A binder for the LpdD-like chaperone-like domain-containing protein of Paenibacillus faces a mostly helical surface where charged and greasy side chains lie close together. Acids and bases call for polar partners, while the aromatic rings and aliphatic stretches among them offer surface to bury. The binder here is a nanobody, numbered sequentially along its chain rather than by an antibody scheme. All structures and outcomes below come from a computational model and are plausible predictions that no experiment has checked.

Target sequence: MSSWKVPEQAIQCRVTAIGRDWLIVLTGGDKESDHHIGAISTIYRDLETEEPQVMTQSIPGHKEHLLTEDMAQEAAQVLNGNITIIAGVHFDHLKKEQIAEVVDASWQVFRSTLYKHLNHN

Starting nanobody: DVQLVESGGGSVQAGGSLRLSCAASGRLSSDYVVAWFRQAPGKEREFVVAIFLSDGDTSYADSVKGRFTISVDNAKDTVYLQMNSLKPEDTAVYYCAAIEFPPGSPRSKFYWGLGTQVTVSS

The predicted pose of the binder on its target:
Amino acid sequence: MSSWKVPEQAIQCRVTAIGRDWLIVLTGGDKESDHHIGAISTIYRDLETEEPQVMTQSIPGHKEHLLTEDMAQEAAQVLNGNITIIAGVHFDHLKKEQIAEVVDASWQVFRSTLYKHLNHN
Amino acid sequence: DVQLVESGGGSVQAGGSLRLSCAASGRLSSDYVVAWFRQAPGKEREFVVAIFLSDGDTSYADSVKGRFTISVDNAKDTVYLQMNSLKPEDTAVYYCAAIEFPPGSPRSKFYWGLGTQVTVSS
Repeated sequence: MSSWKVPEQAIQCRVTAIGRDWLIVLTGGDKESDHHIGAISTIYRDLETEEPQVMTQSIPGHKEHLLTEDMAQEAAQVLNGNITIIAGVHFDHLKKEQIAEVVDASWQVFRSTLYKHLNHN
Repeated sequence: DVQLVESGGGSVQAGGSLRLSCAASGRLSSDYVVAWFRQAPGKEREFVVAIFLSDGDTSYADSVKGRFTISVDNAKDTVYLQMNSLKPEDTAVYYCAAIEFPPGSPRSKFYWGLGTQVTVSS
């Protein structure tokens, strides 16, 4: 099976502890200077019901919320505290199958980073 | 799809050792992360350790580093947690979790065991 691959290190993820809460930033694209944020999702527990709640803000024309919403839900399975996912992933002139490869690579980088940093406060 | 059964829990005095097992009913391929979590009464569930089955890389919570060791028996689809130098603070229900990252799918699948009790008395 032949498939296009996202360039090595073109997508990066950082996990930062903020007290008991977490900030996770996923960035990527053809050039670092072209990176910019497309969406943000925050997952937290409602103070009365204790049910998880997700709040999302998207920049018009961007679809990173499709990543940040699901990534927030996954992070909340393994992290405590409020969790904010910020994503800005952009590659020029992608075909449909290449978009799928970017999504897959984004998830791989996210998971590798998340599960290797679970020991932080 | 995958079912996990923890075993090996029990009571031990401080300074003692226990080995927990997490047996999977299905195949644990290289696209899984297996992790242990624990939860004491009245506390939030907390991370203990994870192993990436793809490369054997591990990550330990600071509170258990140097005392606990995770290992895998691929032939038996079983993950072990060796717990040494146990402290009363280690008393909790220990849960095994398998997180599947299927090829070609952006969505993880989480499988949780029912837990095994570990009690460490002083």

At the start, the nanobody's CDR2 lies against target S112, Y115 and K116. Its CDR3 reaches target D70, E74, Q77, V78, W107, R111 and Y115, and its framework meets target Q77, V78, N80 and L118. Each trial edits the best design so far, called the reference, and is compared with it.

## Trial 1: F52L, F101K, P106R

Binder F52 packs against target S112, Y115 and K116, and F101 against target R111 and Y115. Binder P106 rests on target W107 and hydrogen-bonds to R111 through its backbone. With all three replaced, predicted affinity decreases sharply and no reliable pose emerges. Lost aromatic surface and new positive charges near target R111 are both plausible causes. The starting design remains the reference.

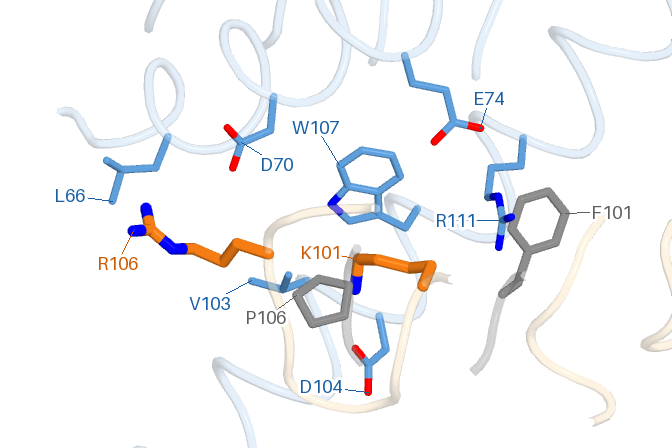
F101K and P106R near target E74, W107 and R111, with old side chains gray, new ones orange and target residues blue. Dashes in these pictures mark polar contacts in a single prediction; a bond that most other predictions lack is treated as absent in the text.

## Trial 2: D57S, S59G, S108I

Binder D57 forms a salt bridge with target K116, and S59 hydrogen-bonds to that lysine's backbone. In CDR3, S108 hydrogen-bonds to target E74 and R111. The modelled interface improves with these edits, and the variant becomes the reference.

S57 now hydrogen-bonds to target K116, G59 only grazes Y115 and K116, and I108 packs against target E74 and W107. Binder F47 leaves target L118 for V78 and Y115, and A50 also meets Y115, while binder F101 loses Y115 and P106 loses W107. The nanobody seems to settle differently, trading polar bonds for nonpolar packing, though no single edit can take the credit.

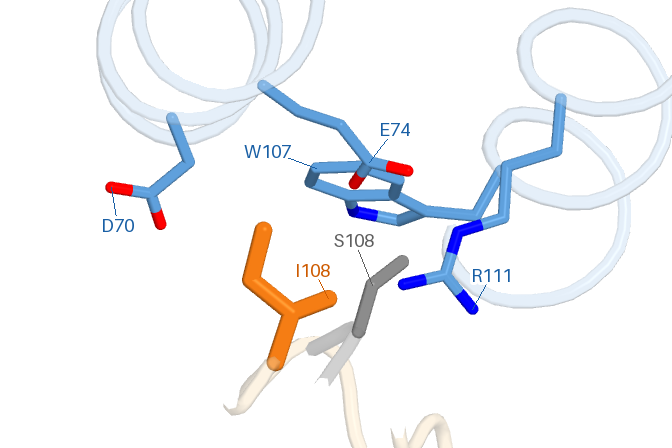
S108I among target D70, E74, W107 and R111.

## Trial 3: G59S

Binder G59, which brushes target Y115 and K116, returns to serine. The edit is computed to be strongly unfavorable, and the model cannot place the nanobody with confidence. Serine was accommodated in the starting design, so the rearranged interface may have closed the space it occupied.

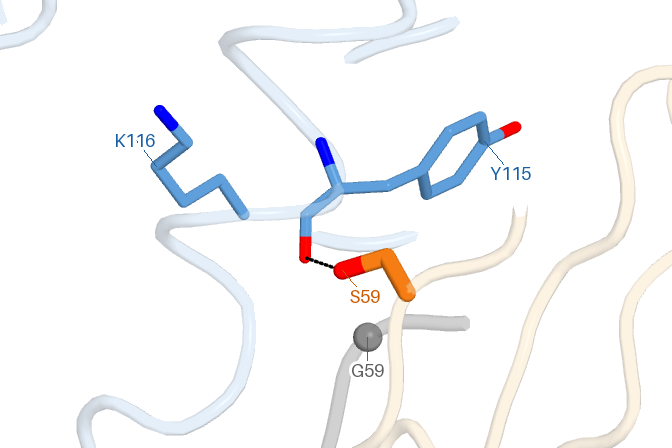
G59S beside target Y115 and K116.

## Trial 4: F52Y

In the reference, binder F52 lies against target R111, Y115 and K116. Tyrosine adds just a hydroxyl, yet the variant is far inferior by the score and has no dependable pose. The hydroxyl may crowd the helix or be buried without a partner.

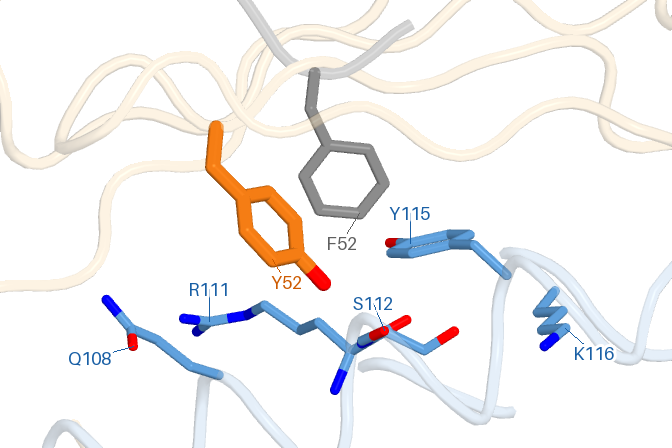
F52Y near target R111, S112, Y115 and K116.

## Trial 5: F52Y, P106R, I108F

Tyrosine again replaces the ring that meets target R111, Y115 and K116. Binder P106 has no persistent target contact, and I108 packs against target E74 and W107. The modelled interface deteriorates severely, leaving the pose uncertain. F52Y did as much alone, so little can be learned about the other two edits.

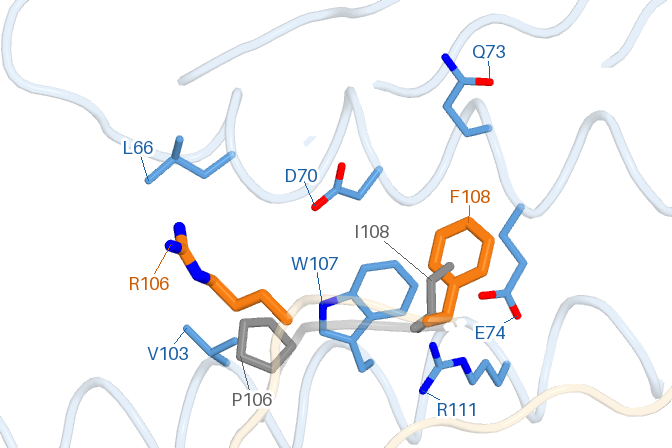
I108F and P106R near target D70, E74, W107 and R111.

## Trial 6: F52L, S57V, G59Y

These edits rework CDR2, where F52 covers target R111, Y115 and K116, S57 hydrogen-bonds to K116, and G59 skims Y115 and K116. Predicted affinity decreases steeply, with no trustworthy complex. Valine cannot make the serine's hydrogen bond, leucine lacks the flat ring, and tyrosine probably needs more room than position 59 has. Any of these could be responsible.

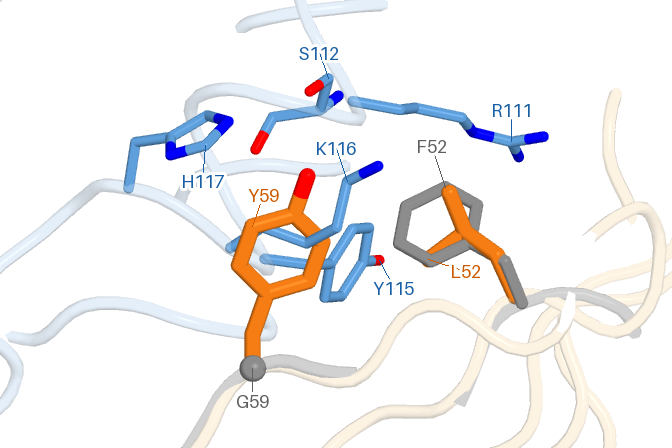
F52L and G59Y near target R111, Y115 and K116, with the variant laid onto the earlier design's pose.

## Trial 7: A50G, T58N, E100D

Binder A50 packs on target Y115, while T58 lightly touches target K116 and E100 lightly touches target R111. Though chemically modest, the combination is computed to be highly unfavorable and yields no settled pose. Removing the methyl group from Y115 is one candidate cause, but the edits are not separated.

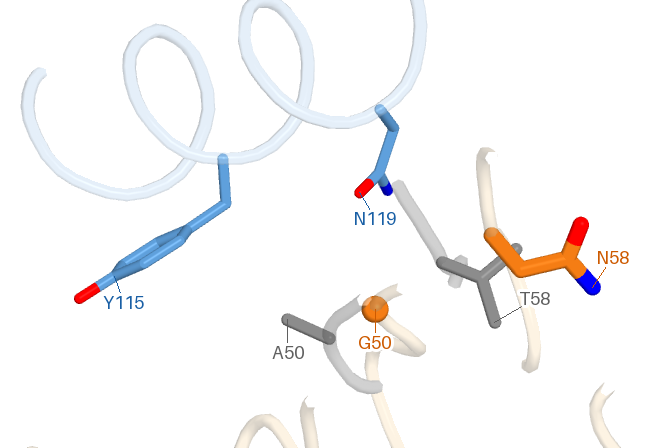
A50G and T58N near target Y115 and N119.

## Trial 8: A50V

The alanine against target Y115 is now enlarged to valine. The variant is greatly inferior by the score, and its placement is unreliable. The gap beside the tyrosine may admit a methyl group but not a branched side chain.

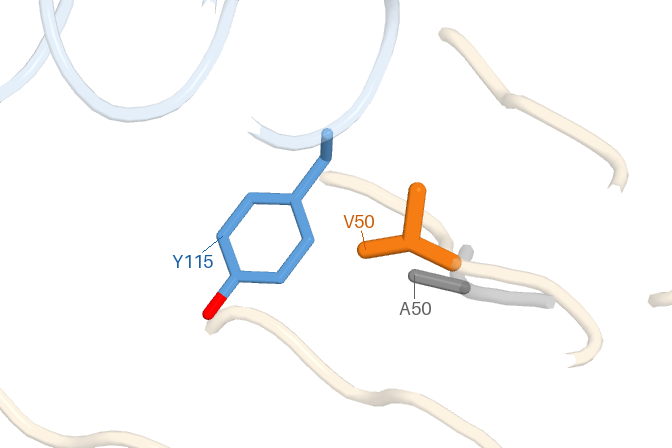
A50V next to target Y115.

## Trial 9: I108V

Binder I108, packed against target E74 and W107, is shortened by one carbon. Predicted affinity increases, and this variant is carried forward as the reference. V108 keeps the same partners, so the contacts do not explain the gain. The smaller branched side chain may simply fit with less strain.

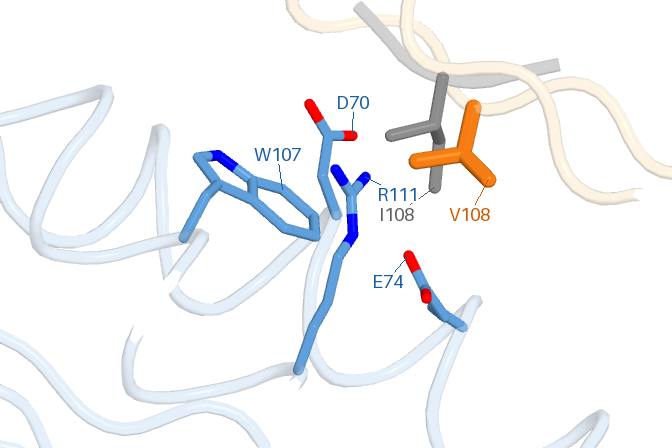
I108V among target D70, E74, W107 and R111.

## Trial 10: F101Y, P106D, F110H

In CDR3, F101 rests on target R111, P106 grazes target D70 and W107, and F110 packs against target E74 and Q77. Making all three more polar causes the modelled interface to deteriorate badly, and no convincing pose remains. An aspartate near target D70 may be repelled, and histidine offers less nonpolar surface than phenylalanine, but neither effect is isolated.

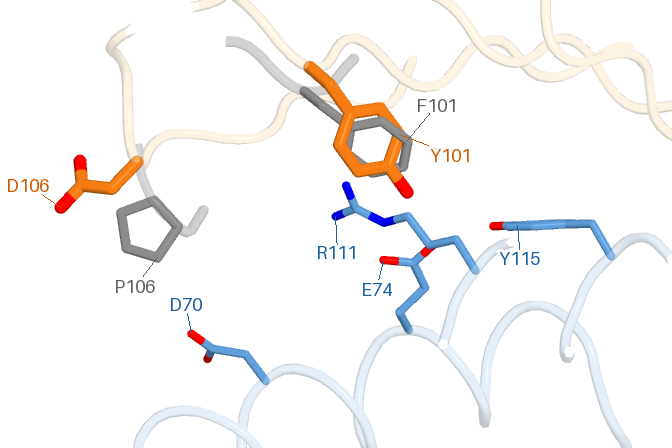
F101Y and P106D near target D70, E74, R111 and Y115, with the variant laid onto the earlier design's pose.

## Trial 11: F101L

Leucine replaces the binder ring that lies on target R111. Predicted affinity is essentially unchanged, and the reference keeps F101. L101 packs on the same arginine, suggesting that this position does not depend on aromatic character.

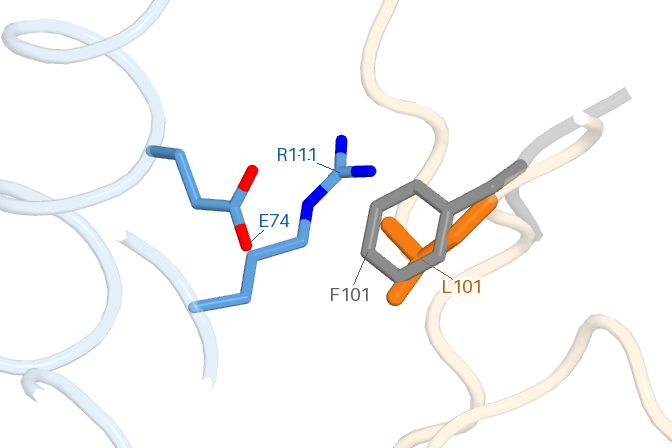
F101L near target E74 and R111.

## Trial 12: S57N

Binder S57 both packs against and hydrogen-bonds to target K116. Asparagine is computed to be very unfavorable here, and the binding mode becomes uncertain. An amide can also accept a hydrogen bond, so size or geometry is the likelier problem. The similarly sized aspartate reached K116 in the starting design, but with a charge and in a different arrangement.

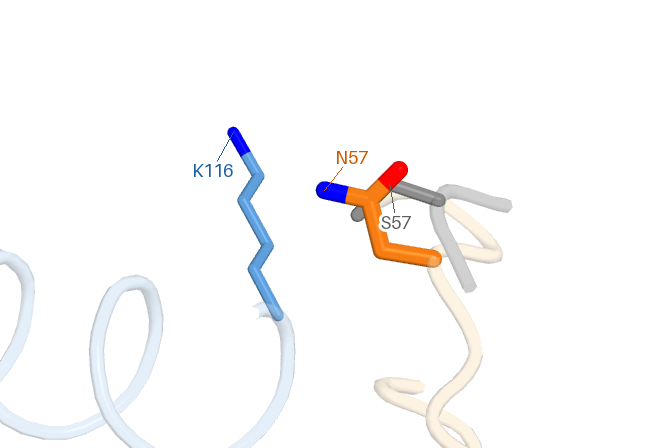
S57N beside target K116.

## Trial 13: F110L

Binder F110, which covers target E74 and Q77, becomes leucine. By the score, the variant is markedly inferior. L110 keeps Q77 but loses E74. Elsewhere, binder I99 gains packing on target Y115 and binder R107 a salt bridge with target D70, without making up the loss. The broad ring seems necessary to span this part of the helix.

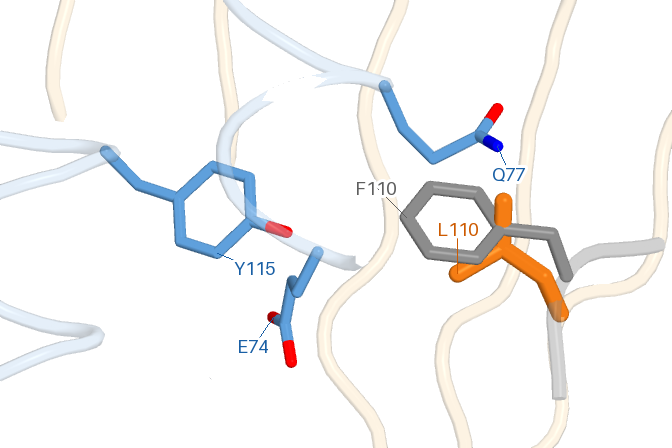
F110L near target E74, Q77 and Y115.

## Trial 14: G59S

Serine again replaces the glycine that skirts target Y115 and K116, this time with valine at binder position 108. Predicted affinity decreases greatly, and once more the pose is unresolved. The apparent lack of room at 59 persists in this reference.

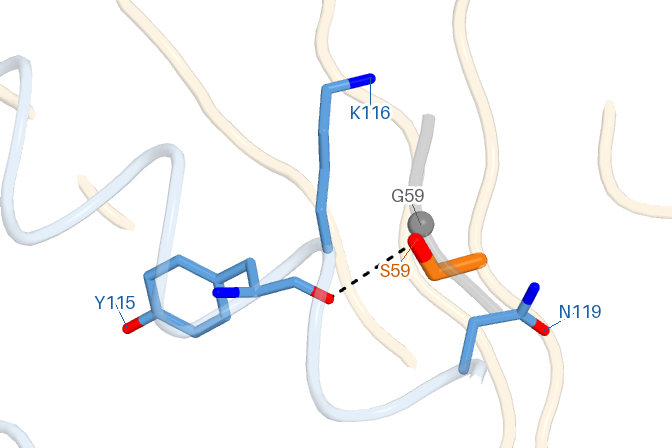
G59S near target Y115, K116 and N119.

## Trial 15: G59V

The same glycine, just touching target Y115 and K116, becomes valine. The modelled interface deteriorates drastically and no credible pose is found. With polar and nonpolar replacements faring alike, crowding or a need for glycine's backbone freedom is a better explanation than polarity.

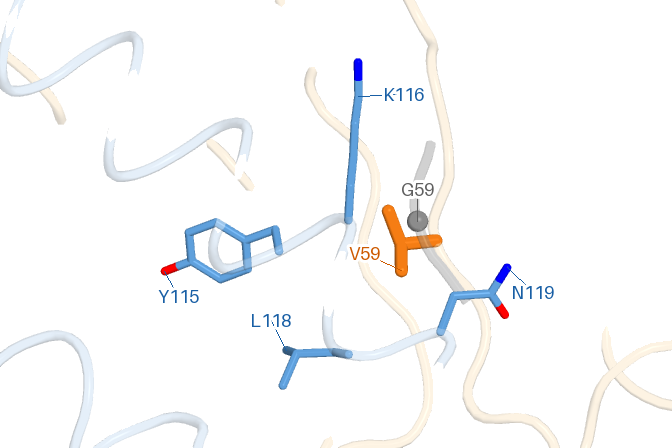
G59V near target Y115, K116, L118 and N119.

## Trial 16: S57H, G59H, F110H

Histidine replaces the serine bonded to target K116, the glycine beside Y115 and K116, and the phenylalanine on E74 and Q77. The set is computed to be deeply unfavorable, with no firm placement on the target. Each position has already proved sensitive to a single edit, so any or all may contribute.

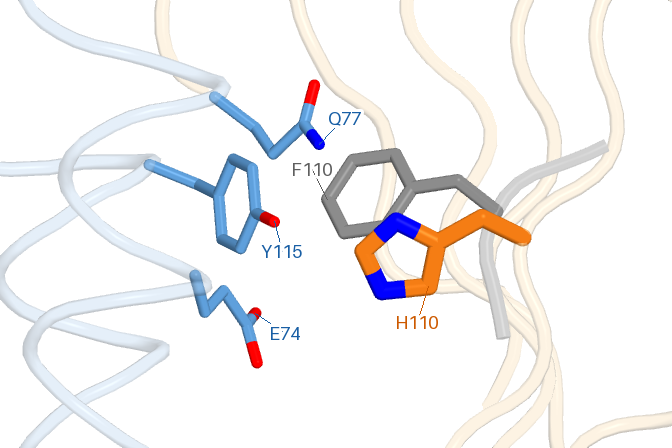
F110H near target E74, Q77 and Y115, with the variant laid onto the earlier design's pose.

## Trial 17: F52R, G59R, P106Y

Binder F52 lies on target R111, Y115 and K116, G59 brushes the latter two, and P106 sits at the edge of target D70 and W107. The variant is far inferior by the score and lacks a reliable pose. Its arginines bring bulk and positive charge to an already basic helix, a likely penalty that obscures any effect of P106Y.

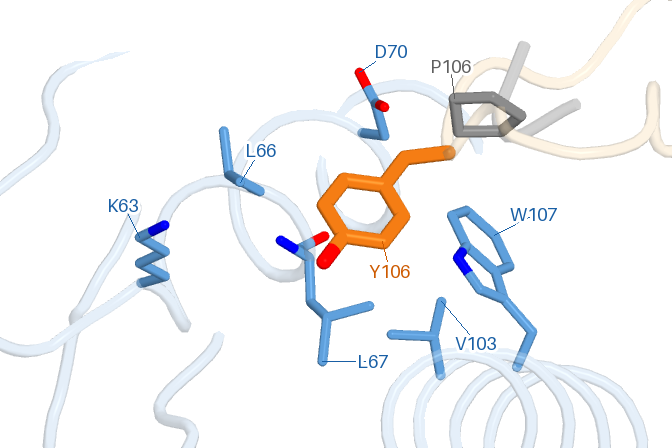
P106Y near target L66, D70, V103 and W107, with the variant laid onto the earlier design's pose.

## Trial 18: F101P

Binder F101, packed against target R111, becomes proline. The modelled interface improves, and the variant becomes the reference. P101 itself hardly reaches R111, but neighboring P102 now packs against target W107 and R111, and binder I99 gains target Y115. Proline restricts the backbone, so it probably shapes CDR3 in a way that brings these neighbors onto the target.

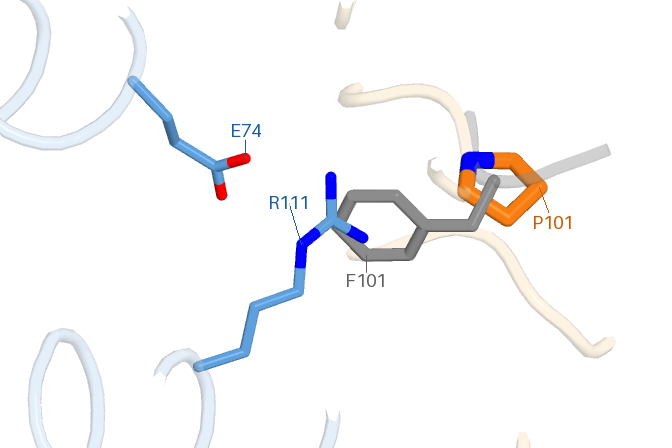
F101P near target E74 and R111.

## The resulting design

The best design is that of trial 18, which differs from the start by D57S, S59G, F101P and S108V. It is far superior to the start by the score, and its interface is predicted with confidence.

Final nanobody: DVQLVESGGGSVQAGGSLRLSCAASGRLSSDYVVAWFRQAPGKEREFVVAIFLSDGSTGYADSVKGRFTISVDNAKDTVYLQMNSLKPEDTAVYYCAAIEPPPGSPRVKFYWGLGTQVTVSS

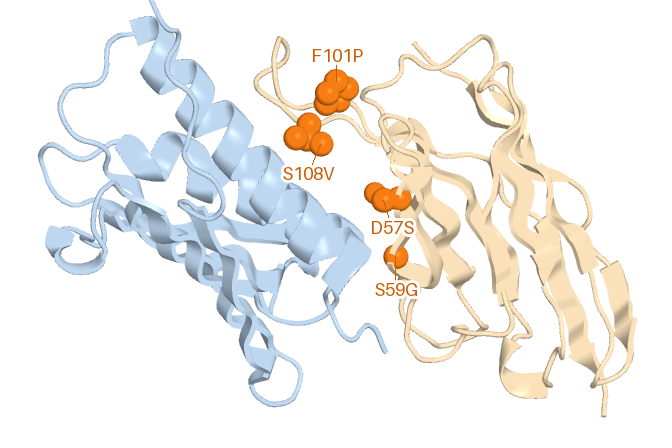
The final complex, with the target pale blue, the binder pale orange and the side chains that differ from the start shown as orange spheres.

## What this target wants

The predictions favor close nonpolar packing around target Y115, supplied by binder F47, A50, F52 and I99. Position 50 is best left as alanine and 52 as an unsubstituted phenyl ring. Alongside them, the model prefers serine at 57, hydrogen-bonded to target K116, and glycine at 59.

In CDR3, the predictions favor phenylalanine at 110 across target E74, Q77 and V78, and a small branched side chain at 108 against target W107. Position 101 appears to matter more for loop shape than for direct contact: with proline there, P102 covers target W107 and R111, and the backbone of E100 hydrogen-bonds to R111.

The framework completes the modelled interface, although no trial tests it. Binder F37 packs on target V78, R45 hydrogen-bonds to target Q77 and N80, and E46, D62 and S63 hydrogen-bond to the target's tail, N119 to N121.

In this arrangement, the predictions argue against added bulk at 50, 57 or 59, a hydroxyl at 52, and leucine in place of the ring at 110. New positive charge near target R111 and K116 also looks unfavorable, though that evidence comes only from combined edits.